Engineer: Which surface does this minibinder cover on its target, a DUF5615 domain-containing protein from Gemmatimonadota?

Target: MIQFLIDEDVTPKLAVVAAERGYTAYAVQYLNQKGAPDFVLRRRMLDENLTLVTGNWKDFRPMLAREGIHPGAISLPDVPRADQIRLFQTAVDYIEGSDPPLDMINTVLVLNEQGEVTQLTIP

Starting binder, 72 residues: DTPKMRRKLAAILRLGDEIVDKSARGRGEPRGRDTPRDKETIVNNAQAFLLGDSDVEPDDAEVLAELKRRLQ

Predicted starting complex, target first:
């Protein structure tokens, strides 16, 4: 089952939204890894198969392209927090509504402000 | 201790119950057994619920402390 890692550049409330939808999720800023280097968090993402939710997936593109298999990402646009929540819900609806439902492996979903989903395979 | 604190605690306990229920169903086990991973998730999500995008209030520390005590 998909598990989410909520990056610091989006509202941590997305972890609560994901939990309400039945997914395990973590807000990065409240993980007990105070002062840990960025690579430690990226390692946890890969080791635990955590799908990243971020405001800019392109910051992670080099890491995603290097991995033969990765748990994917959801990229939200630069919008107010309420809209981030709505768009995250749209992304989850898209995942569940696919046939078969997406497992997000090697997949990036990019949402725009209008709620349109662009699905990418990376690498 | 206060009615506001009790409401906050009730909300995060409900969230925690849902987390445990879903985790137990995923393992094919009856509800009522909290794992160390479930406890980490509950605390993380409680912090996201209480502190997300808001200034920390004095009550929040006490609510989190009570939650952690109940998870022991």
């Amino acid at each position: 089952m998909i598990q989410f890692l909520i990056d610091e550049d989006v509202t941590p409330k997305l972890a609560v939204v994901a939990a309400e939808r039945g997914y395990t999720a973590y807000a990065v800023q409240y993980l007990n890894q105070k002062g840990a280097p960025d690579f430690v968090l990226r390692r946890r993402m890969l080791d635990e198969n955590l799908t990243l939710v971020t405001g800019n997936w392109k910051d992670f593109r080099p890491m995603l392209a290097r991995e033969g298999i990765h748990p994917g990402a959801i990229s939200l646009p630069d919008v107010p927090r309420a809209d981030q929540i709505r768009l995250f819900q749209t992304a989850v609806d898209y995942i569940e509504g696919s046939d078969p439902p997406l497992d997000m492996i090697n997949t990036v979903l990019v949402l725009n402000e209008q709620g349109e989903v662009t699905q990418l395979t990376i690498p | 201790d206060t009615p506001k604190m009790r409401r906050k605690l009730a909300a995060i306990l409900r969230l925690g119950d849902e987390i445990v229920d879903k985790s137990a169903r995923g393992r094919g086990e009856p509800r009522g057994r909290d794992t160390p991973r479930d406890k980490e998730t509950i605390v993380n999500n409680a912090q996201a619920f209480l502190l997300g995008d808001s200034d920390v209030e004095p009550d929040d520390a006490e609510v989190l402390a009570e939650l952690k005590r109940r998870l022991q």

Analyst: It covers a strand and the neighbouring helices and loops, mostly with its second helix, which lies against target Tyr26 and Tyr30. All structures and binding effects here are computed predictions, not measurements.

Engineer: We'll call the best design so far the reference and make each round's swaps on it. Binder Gly26, in the first helix, has no steady target contact. Can G26R be regarded as beneficial?

Analyst: No, it is predicted to be detrimental, so the start remains the reference. The variant has no reliable placement on the target, and the contacts don't explain why.

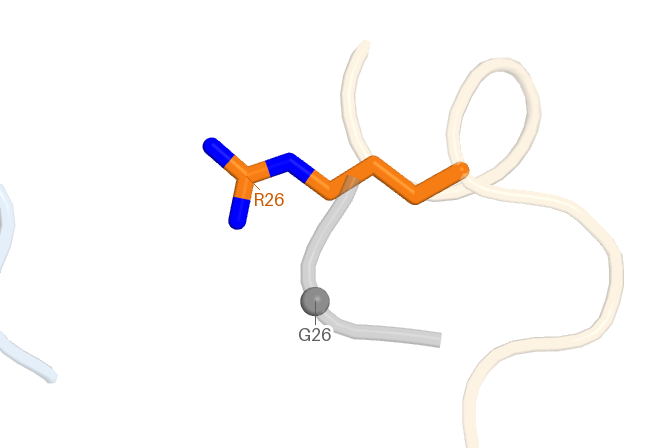
G26R is laid onto the reference pose, old side chain gray and new orange; target residues, blue in close-ups, are too distant to appear. The close-ups each come from a single predicted structure, whose polar contacts are dashed; a bond that most other predictions lack is treated as absent in the text.

Engineer: Binder Asp53, in a loop, hydrogen-bonds to target Thr11 and forms a salt bridge with target Arg81. Would D53G bind less well than the reference?

Analyst: Yes, less well by prediction, and it is dropped. Its pose is uncertain, but glycine has no side chain to make either bond, which may matter in this design.

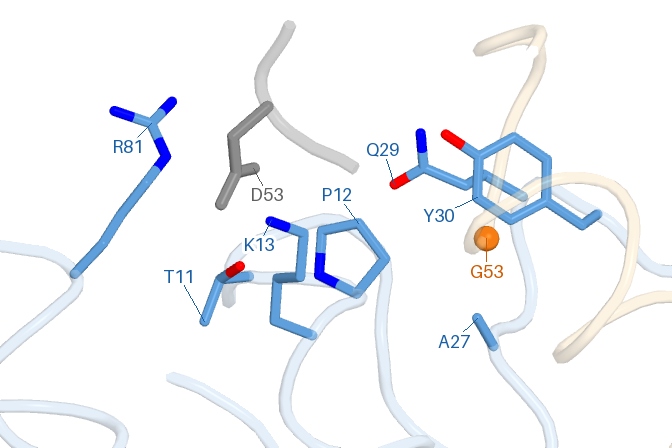
D53G is overlaid on the reference pose near target Thr11 and Arg81.

Engineer: In the binder's second helix, Asn44 rests on target Tyr26 and bonds to the backbone of target Ala27 and Tyr30, while Gln47 lies against that same Tyr30. If we make N44Y and Q47N, do we lose affinity?

Analyst: Yes, predicted affinity falls, and the reference stands. No clear pose emerges. Losing the small amide that reaches the target backbone could be responsible, though the swaps aren't separated.

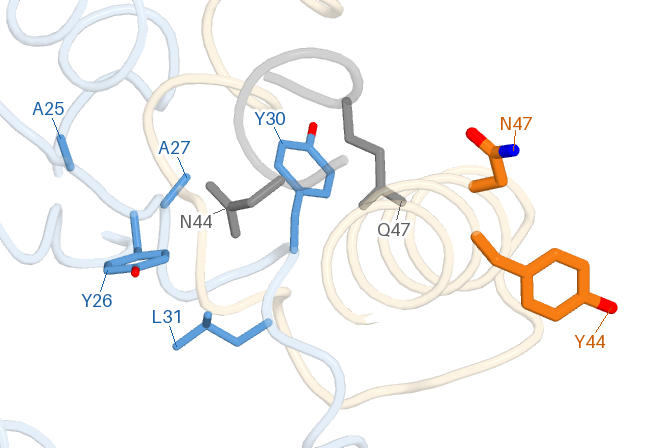
N44Y and Q47N are overlaid on the reference pose beside target Tyr26, Ala27 and Tyr30.

Engineer: Binder Phe49, in the second helix, touches target Val16. True or false: F49Y would cost some binding.

Analyst: True, modelled binding is lost, so we keep phenylalanine. The placement is unreliable, and the contacts don't show why an added hydroxyl hurts here.

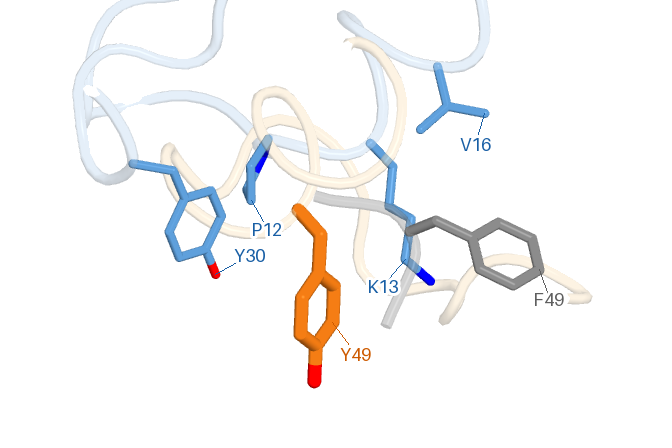
F49Y is overlaid on the reference pose near target Lys13 and Val16.

Engineer: On that helix, binder Thr41 touches and hydrogen-bonds to target Tyr26, and binder Gln47 meets target Tyr30. In which direction do T41R and Q47L push binding?

Analyst: Downward, in the prediction, and neither is kept. Without a dependable pose I can only suggest that arginine is awkward in threonine's small space; the leucine could also be responsible.

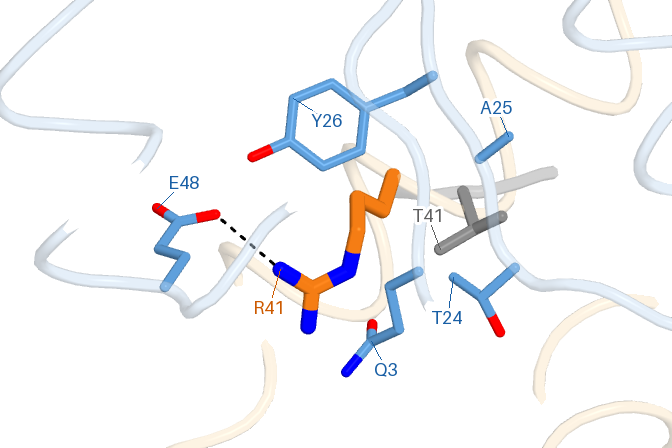
T41R is shown with target Thr24, Ala25 and Tyr26.

Engineer: Binder Glu18, in the first helix, has no steady contact, while binder Asp53 holds target Thr11 and Arg81. Can E18L with D53G be considered beneficial?

Analyst: Yes, the pair is predicted to help and becomes the reference. Gly53 only grazes target Lys13 and Arg81, and Leu18 makes no steady contact, but binder Leu15 now meets target Val16. Since D53G alone hurts, E18L appears to make the difference, perhaps by settling the first helix.

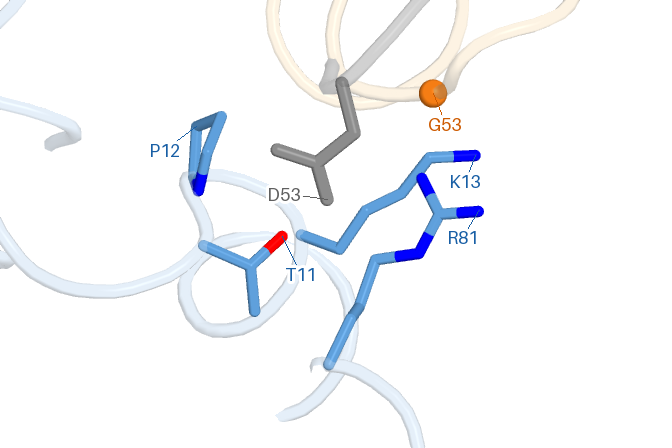
D53G is shown with target Thr11, Lys13 and Arg81.

Engineer: Binder Phe49 still touches target Val16, and its backbone now bonds to target Lys13. Would F49Y bind less well than this reference?

Analyst: No, it is expected to bind better, and we carry it forward. Tyr49 keeps both contacts, so they don't explain the gain. The swap's effect seems to depend on the surrounding design.

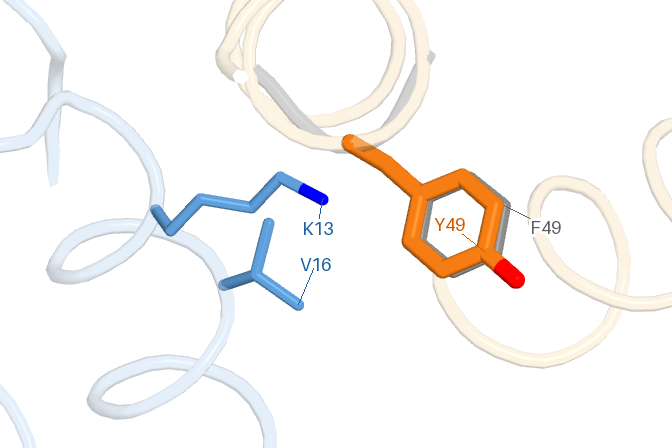
F49Y is shown beside target Lys13 and Val16.

Engineer: Binder Asn44 meets target Tyr26 and the Ala27 backbone. A turn along, binder Ala48 sits against target Pro12 and Tyr30. If we make N44V and A48F, do we lose affinity?

Analyst: Yes, computed affinity falls sharply, and both are discarded. There is no trustworthy pose. Valine cannot make the amide's hydrogen bond, and phenylalanine may overfill alanine's niche; either could contribute.

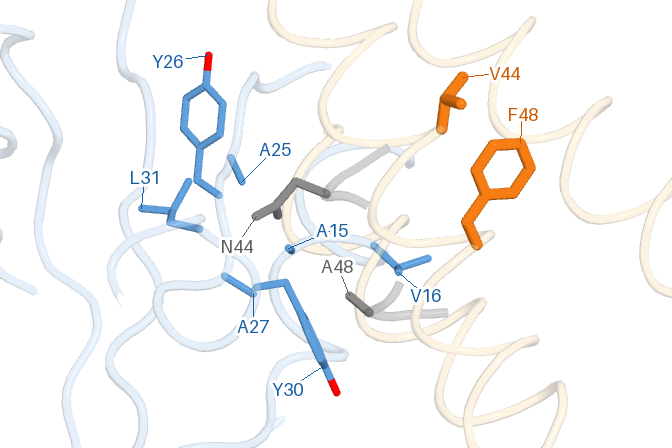
N44V and A48F are overlaid on the reference pose near target Tyr26, Ala27 and Tyr30.

Engineer: Binder Lys22, in the first helix, touches target Met1 and Gly22. Binder Ala61, in the third, has no steady contact. True or false: K22A with A61S would cost binding.

Analyst: True, the predicted loss is large, and the reference stays. No clear pose forms, and this round alone cannot tell lost lysine contacts from an effect within the binder.

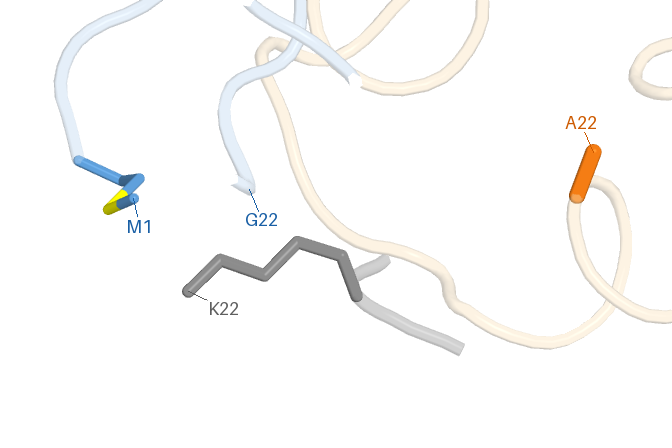
K22A is overlaid on the reference pose beside target Met1 and Gly22.

Engineer: Binder Ala48 nestles against target Pro12 and Tyr30. Binder Leu51, on the same helix, touches that tyrosine and bonds to it through its own backbone. Which way do A48I and L51F push binding?

Analyst: Steeply downward in the prediction, so neither is retained. The placement is uncertain, but both variants that enlarge Ala48 fare badly, which suggests crowding there.

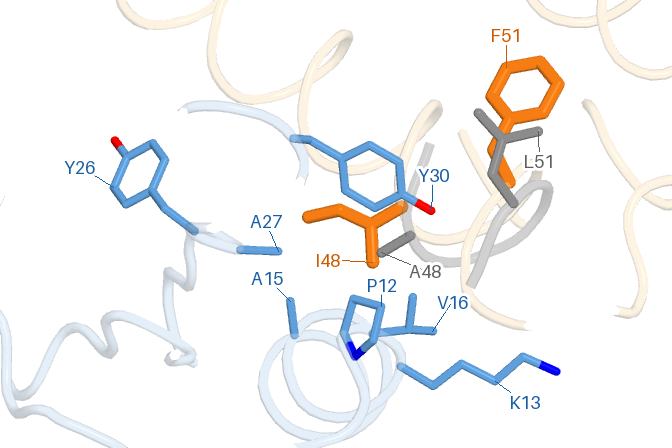
A48I and L51F are shown with target Pro12 and Tyr30.

Engineer: Return to binder Lys22, against target Met1 and Gly22. Is K22A alone beneficial?

Analyst: Yes, it improves modelled binding and joins the reference. Ala22 touches target Tyr23, and binder Arg25 gains a hydrogen bond to the backbone of target Gly22, possibly because the shorter side chain makes room. That implicates A61S in the earlier loss.

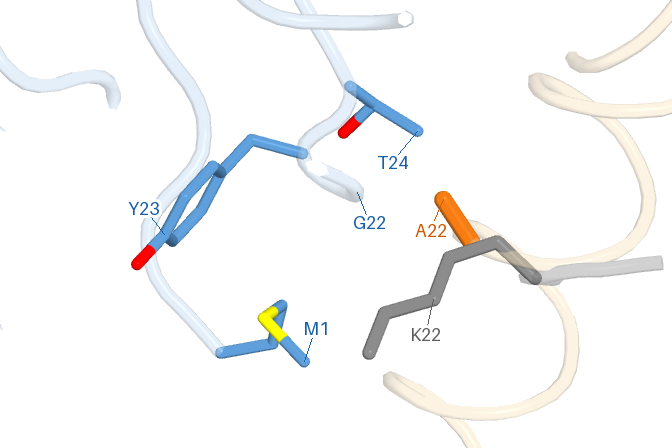
K22A is shown with target Met1, Gly22 and Tyr23.

Engineer: Binder Gly26 now brushes target Met1, and Ser54, in a binder loop, just reaches target Arg81. Would G26R with S54D bind less well?

Analyst: No, predicted binding improves, and both are kept. Arg26 lies against target Met1 and Gln3 and hydrogen-bonds to target Thr24. Asp54 forms a salt bridge with target Arg81, while binder Ala22 loses target Tyr23. Arginine's reach or the new charge pair could explain the gain, although G26R alone hurts the starting design.

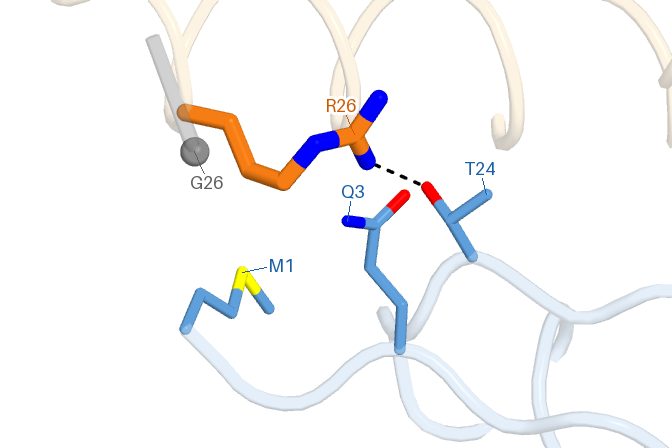
G26R is shown with target Met1, Gln3 and Thr24.

Engineer: Asp1, at the binder's tip, has no steady target contact. If we make D1M, do we lose affinity?

Analyst: No, we gain predicted affinity, and this becomes the reference. The methionine makes no steady contact either, so the interface offers no explanation.

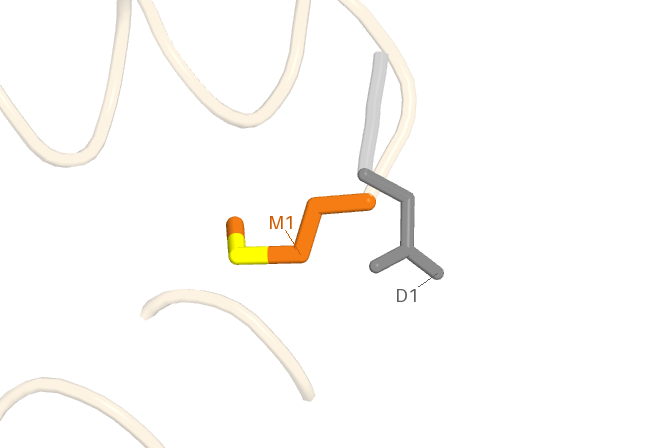
D1M is shown with no target residue close enough to draw.

Engineer: In this reference, binder Arg26 rests on target Gln3, and Glu40, in the binder's second helix, forms a salt bridge with target Arg44. True or false: R26L with E40D would cost binding.

Analyst: True, a great deal by prediction, so we drop them. The pose is unresolved. Aspartate keeps the charge but may be too short for the bridge, and leucine may suit the polar Gln3 poorly.

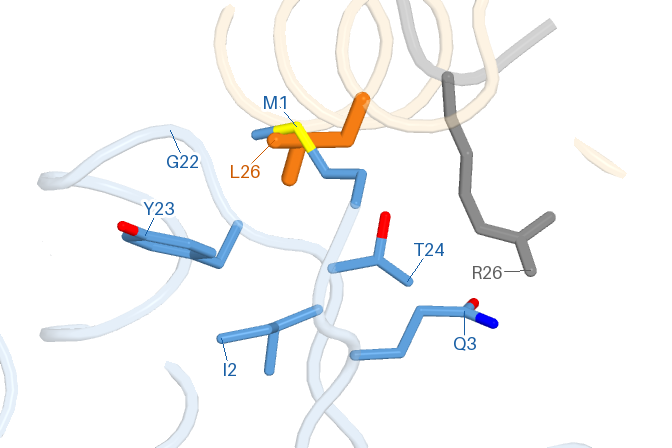
R26L is overlaid on the reference pose near target Met1, Gln3 and Thr24.

Engineer: Binder Arg25 bonds to the backbone of target Gly22, and binder Arg26 touches target Gln3. In which direction do R25K and R26F push binding?

Analyst: Far downward, as computed, leaving the reference unchanged. No reliable placement emerges. Lysine may not reproduce arginine's hydrogen-bond geometry, or the aromatic ring may fit this polar edge badly.

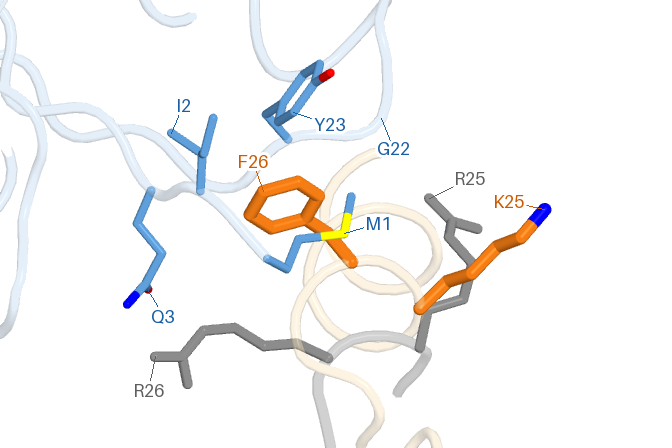
R25K and R26F are overlaid on the reference pose near target Gln3 and Gly22.

Engineer: Binder Arg26 meets target Gln3, and binder Thr41 touches and hydrogen-bonds to target Tyr26. Can R26S with T41M be regarded as beneficial?

Analyst: No, the pair is predicted to be inconsequential and isn't adopted. Ser26 touches target Met1, and Met41 spreads over target Thr24, Ala25 and Tyr26. Binder Arg37 moves its hydrogen bond from target Tyr26 to Gln3 and leaves the like-charged target Arg44, while binder Glu40 gains contact with Tyr26. Gains and losses may cancel.

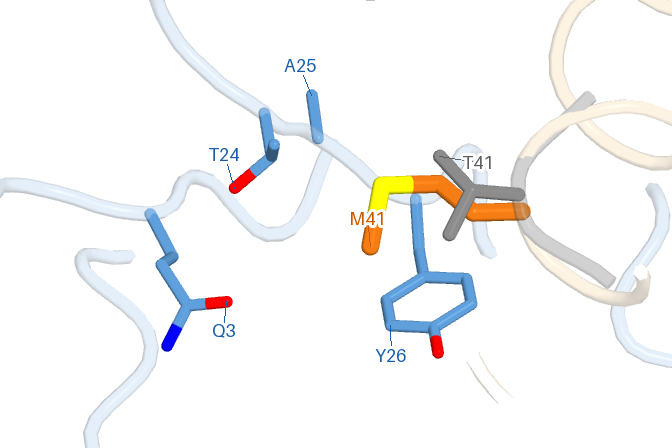
T41M is shown with target Thr24, Ala25 and Tyr26.

Engineer: Take binder Thr41 again, with its hydrogen bond to target Tyr26. Would T41A bind less well?

Analyst: No, about as well in the prediction, and the reference keeps threonine. Ala41 still touches Tyr26, and binder Ala22, Glu40 and Asn45 gain contacts with target Tyr23, Tyr26 and Ala15, respectively. The hydroxyl's bond seems dispensable.

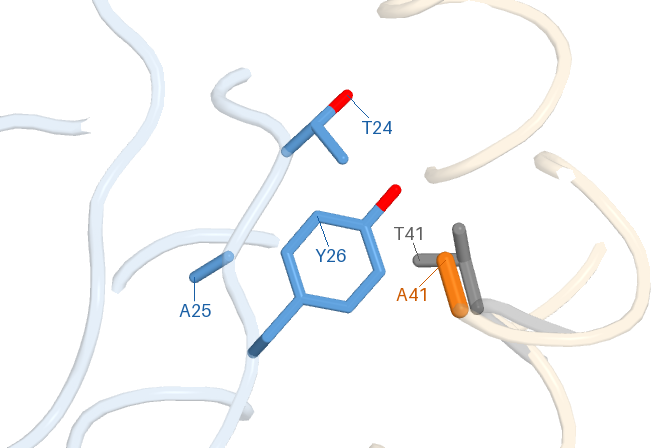
T41A is shown beside target Thr24, Ala25 and Tyr26.

Engineer: Binder Asp17, in the first helix, has no steady contact. Binder Arg37, in the second, bonds to target Tyr26 and pairs with target Glu48, though close to the positive target Arg44. If we make D17E and R37Q, do we lose affinity?

Analyst: Yes, expected affinity falls steeply, and both are rejected. The pose is uncertain. Neutral glutamine gives up the salt bridge, which may outweigh any relief from repulsion, but D17E can't be excluded.

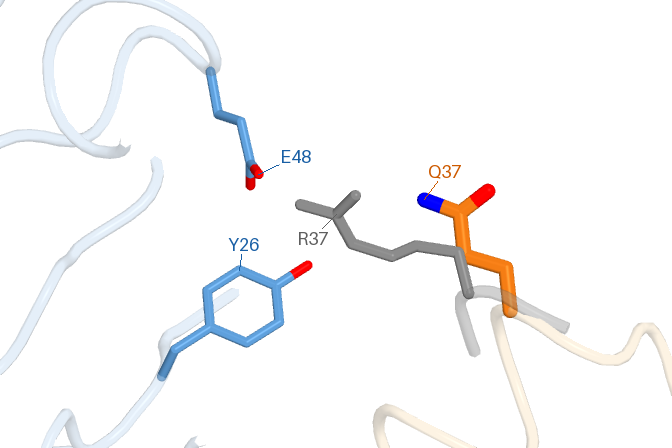
R37Q is overlaid on the reference pose beside target Tyr26 and Glu48.

Engineer: Binder Asp34, in a loop, has no steady contact, and binder Leu51 holds target Tyr30 by packing and a backbone bond. True or false: D34P with L51F would cost binding.

Analyst: False; it gains predicted binding and becomes the reference. Phe51 keeps both contacts, and Pro34 has no steady ones. An aromatic ring may suit the tyrosine, or proline may stiffen the loop. The result also points toward A48I as the trouble in the earlier pairing with L51F.

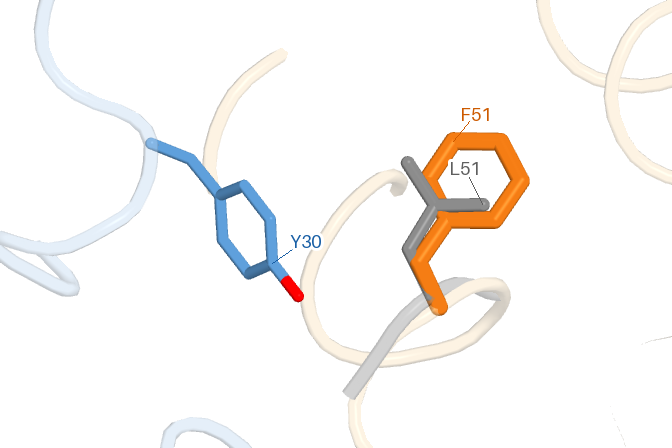
L51F is shown against target Tyr30.

Engineer: Which design is best overall?

Analyst: That one, carrying D1M, E18L, K22A, G26R, D34P, F49Y, L51F, D53G and S54D. It is predicted to bind far better than the start, with a confidently modelled interface.

Final binder: MTPKMRRKLAAILRLGDLIVDASARRRGEPRGRPTPRDKETIVNNAQAYLFGGDDVEPDDAEVLAELKRRLQ

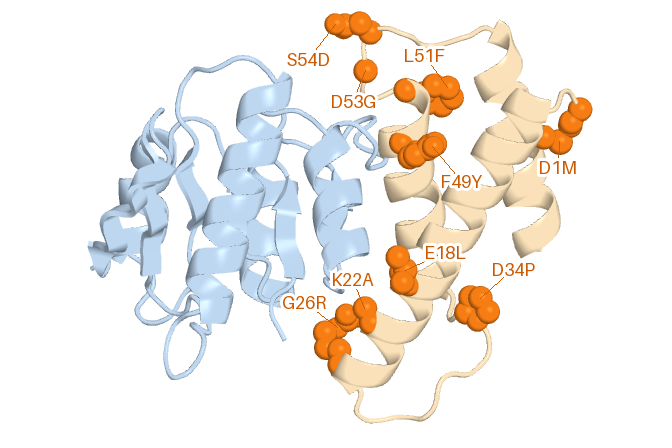
The final complex shows the target in pale blue and the binder in pale orange, with side chains that differ from the start as orange spheres.

Engineer: What does this target want from a binder?

Analyst: The predictions favor a helix fitted closely around target Tyr26 and Tyr30. Binder Asn44 and Asn45 offer amides to the target strand's backbone, Ala48 stays small against target Pro12, and Gln47 and Phe51 flank target Tyr30. Binder Tyr49 and Leu15 cover the hydrophobic target Val16, though the tyrosine helps only in the later background.

Around that core, they favor complementary charges, with binder Arg37 facing target Glu48 and binder Glu40 facing target Arg44, and long hydrogen-bond donors, with binder Arg25 and Arg26 reaching target Gly22 and Thr24. Binder position 41 is more forgiving, accepting alanine, or methionine alongside Ser26.

They disfavor serine at binder position 61. On evidence from paired swaps only, they also argue against bulk at 48, arginine at 41, hydrophobic residues at 26, losing the amide at 44, and shortening or neutralizing the binder's salt-bridge partners at 37 and 40.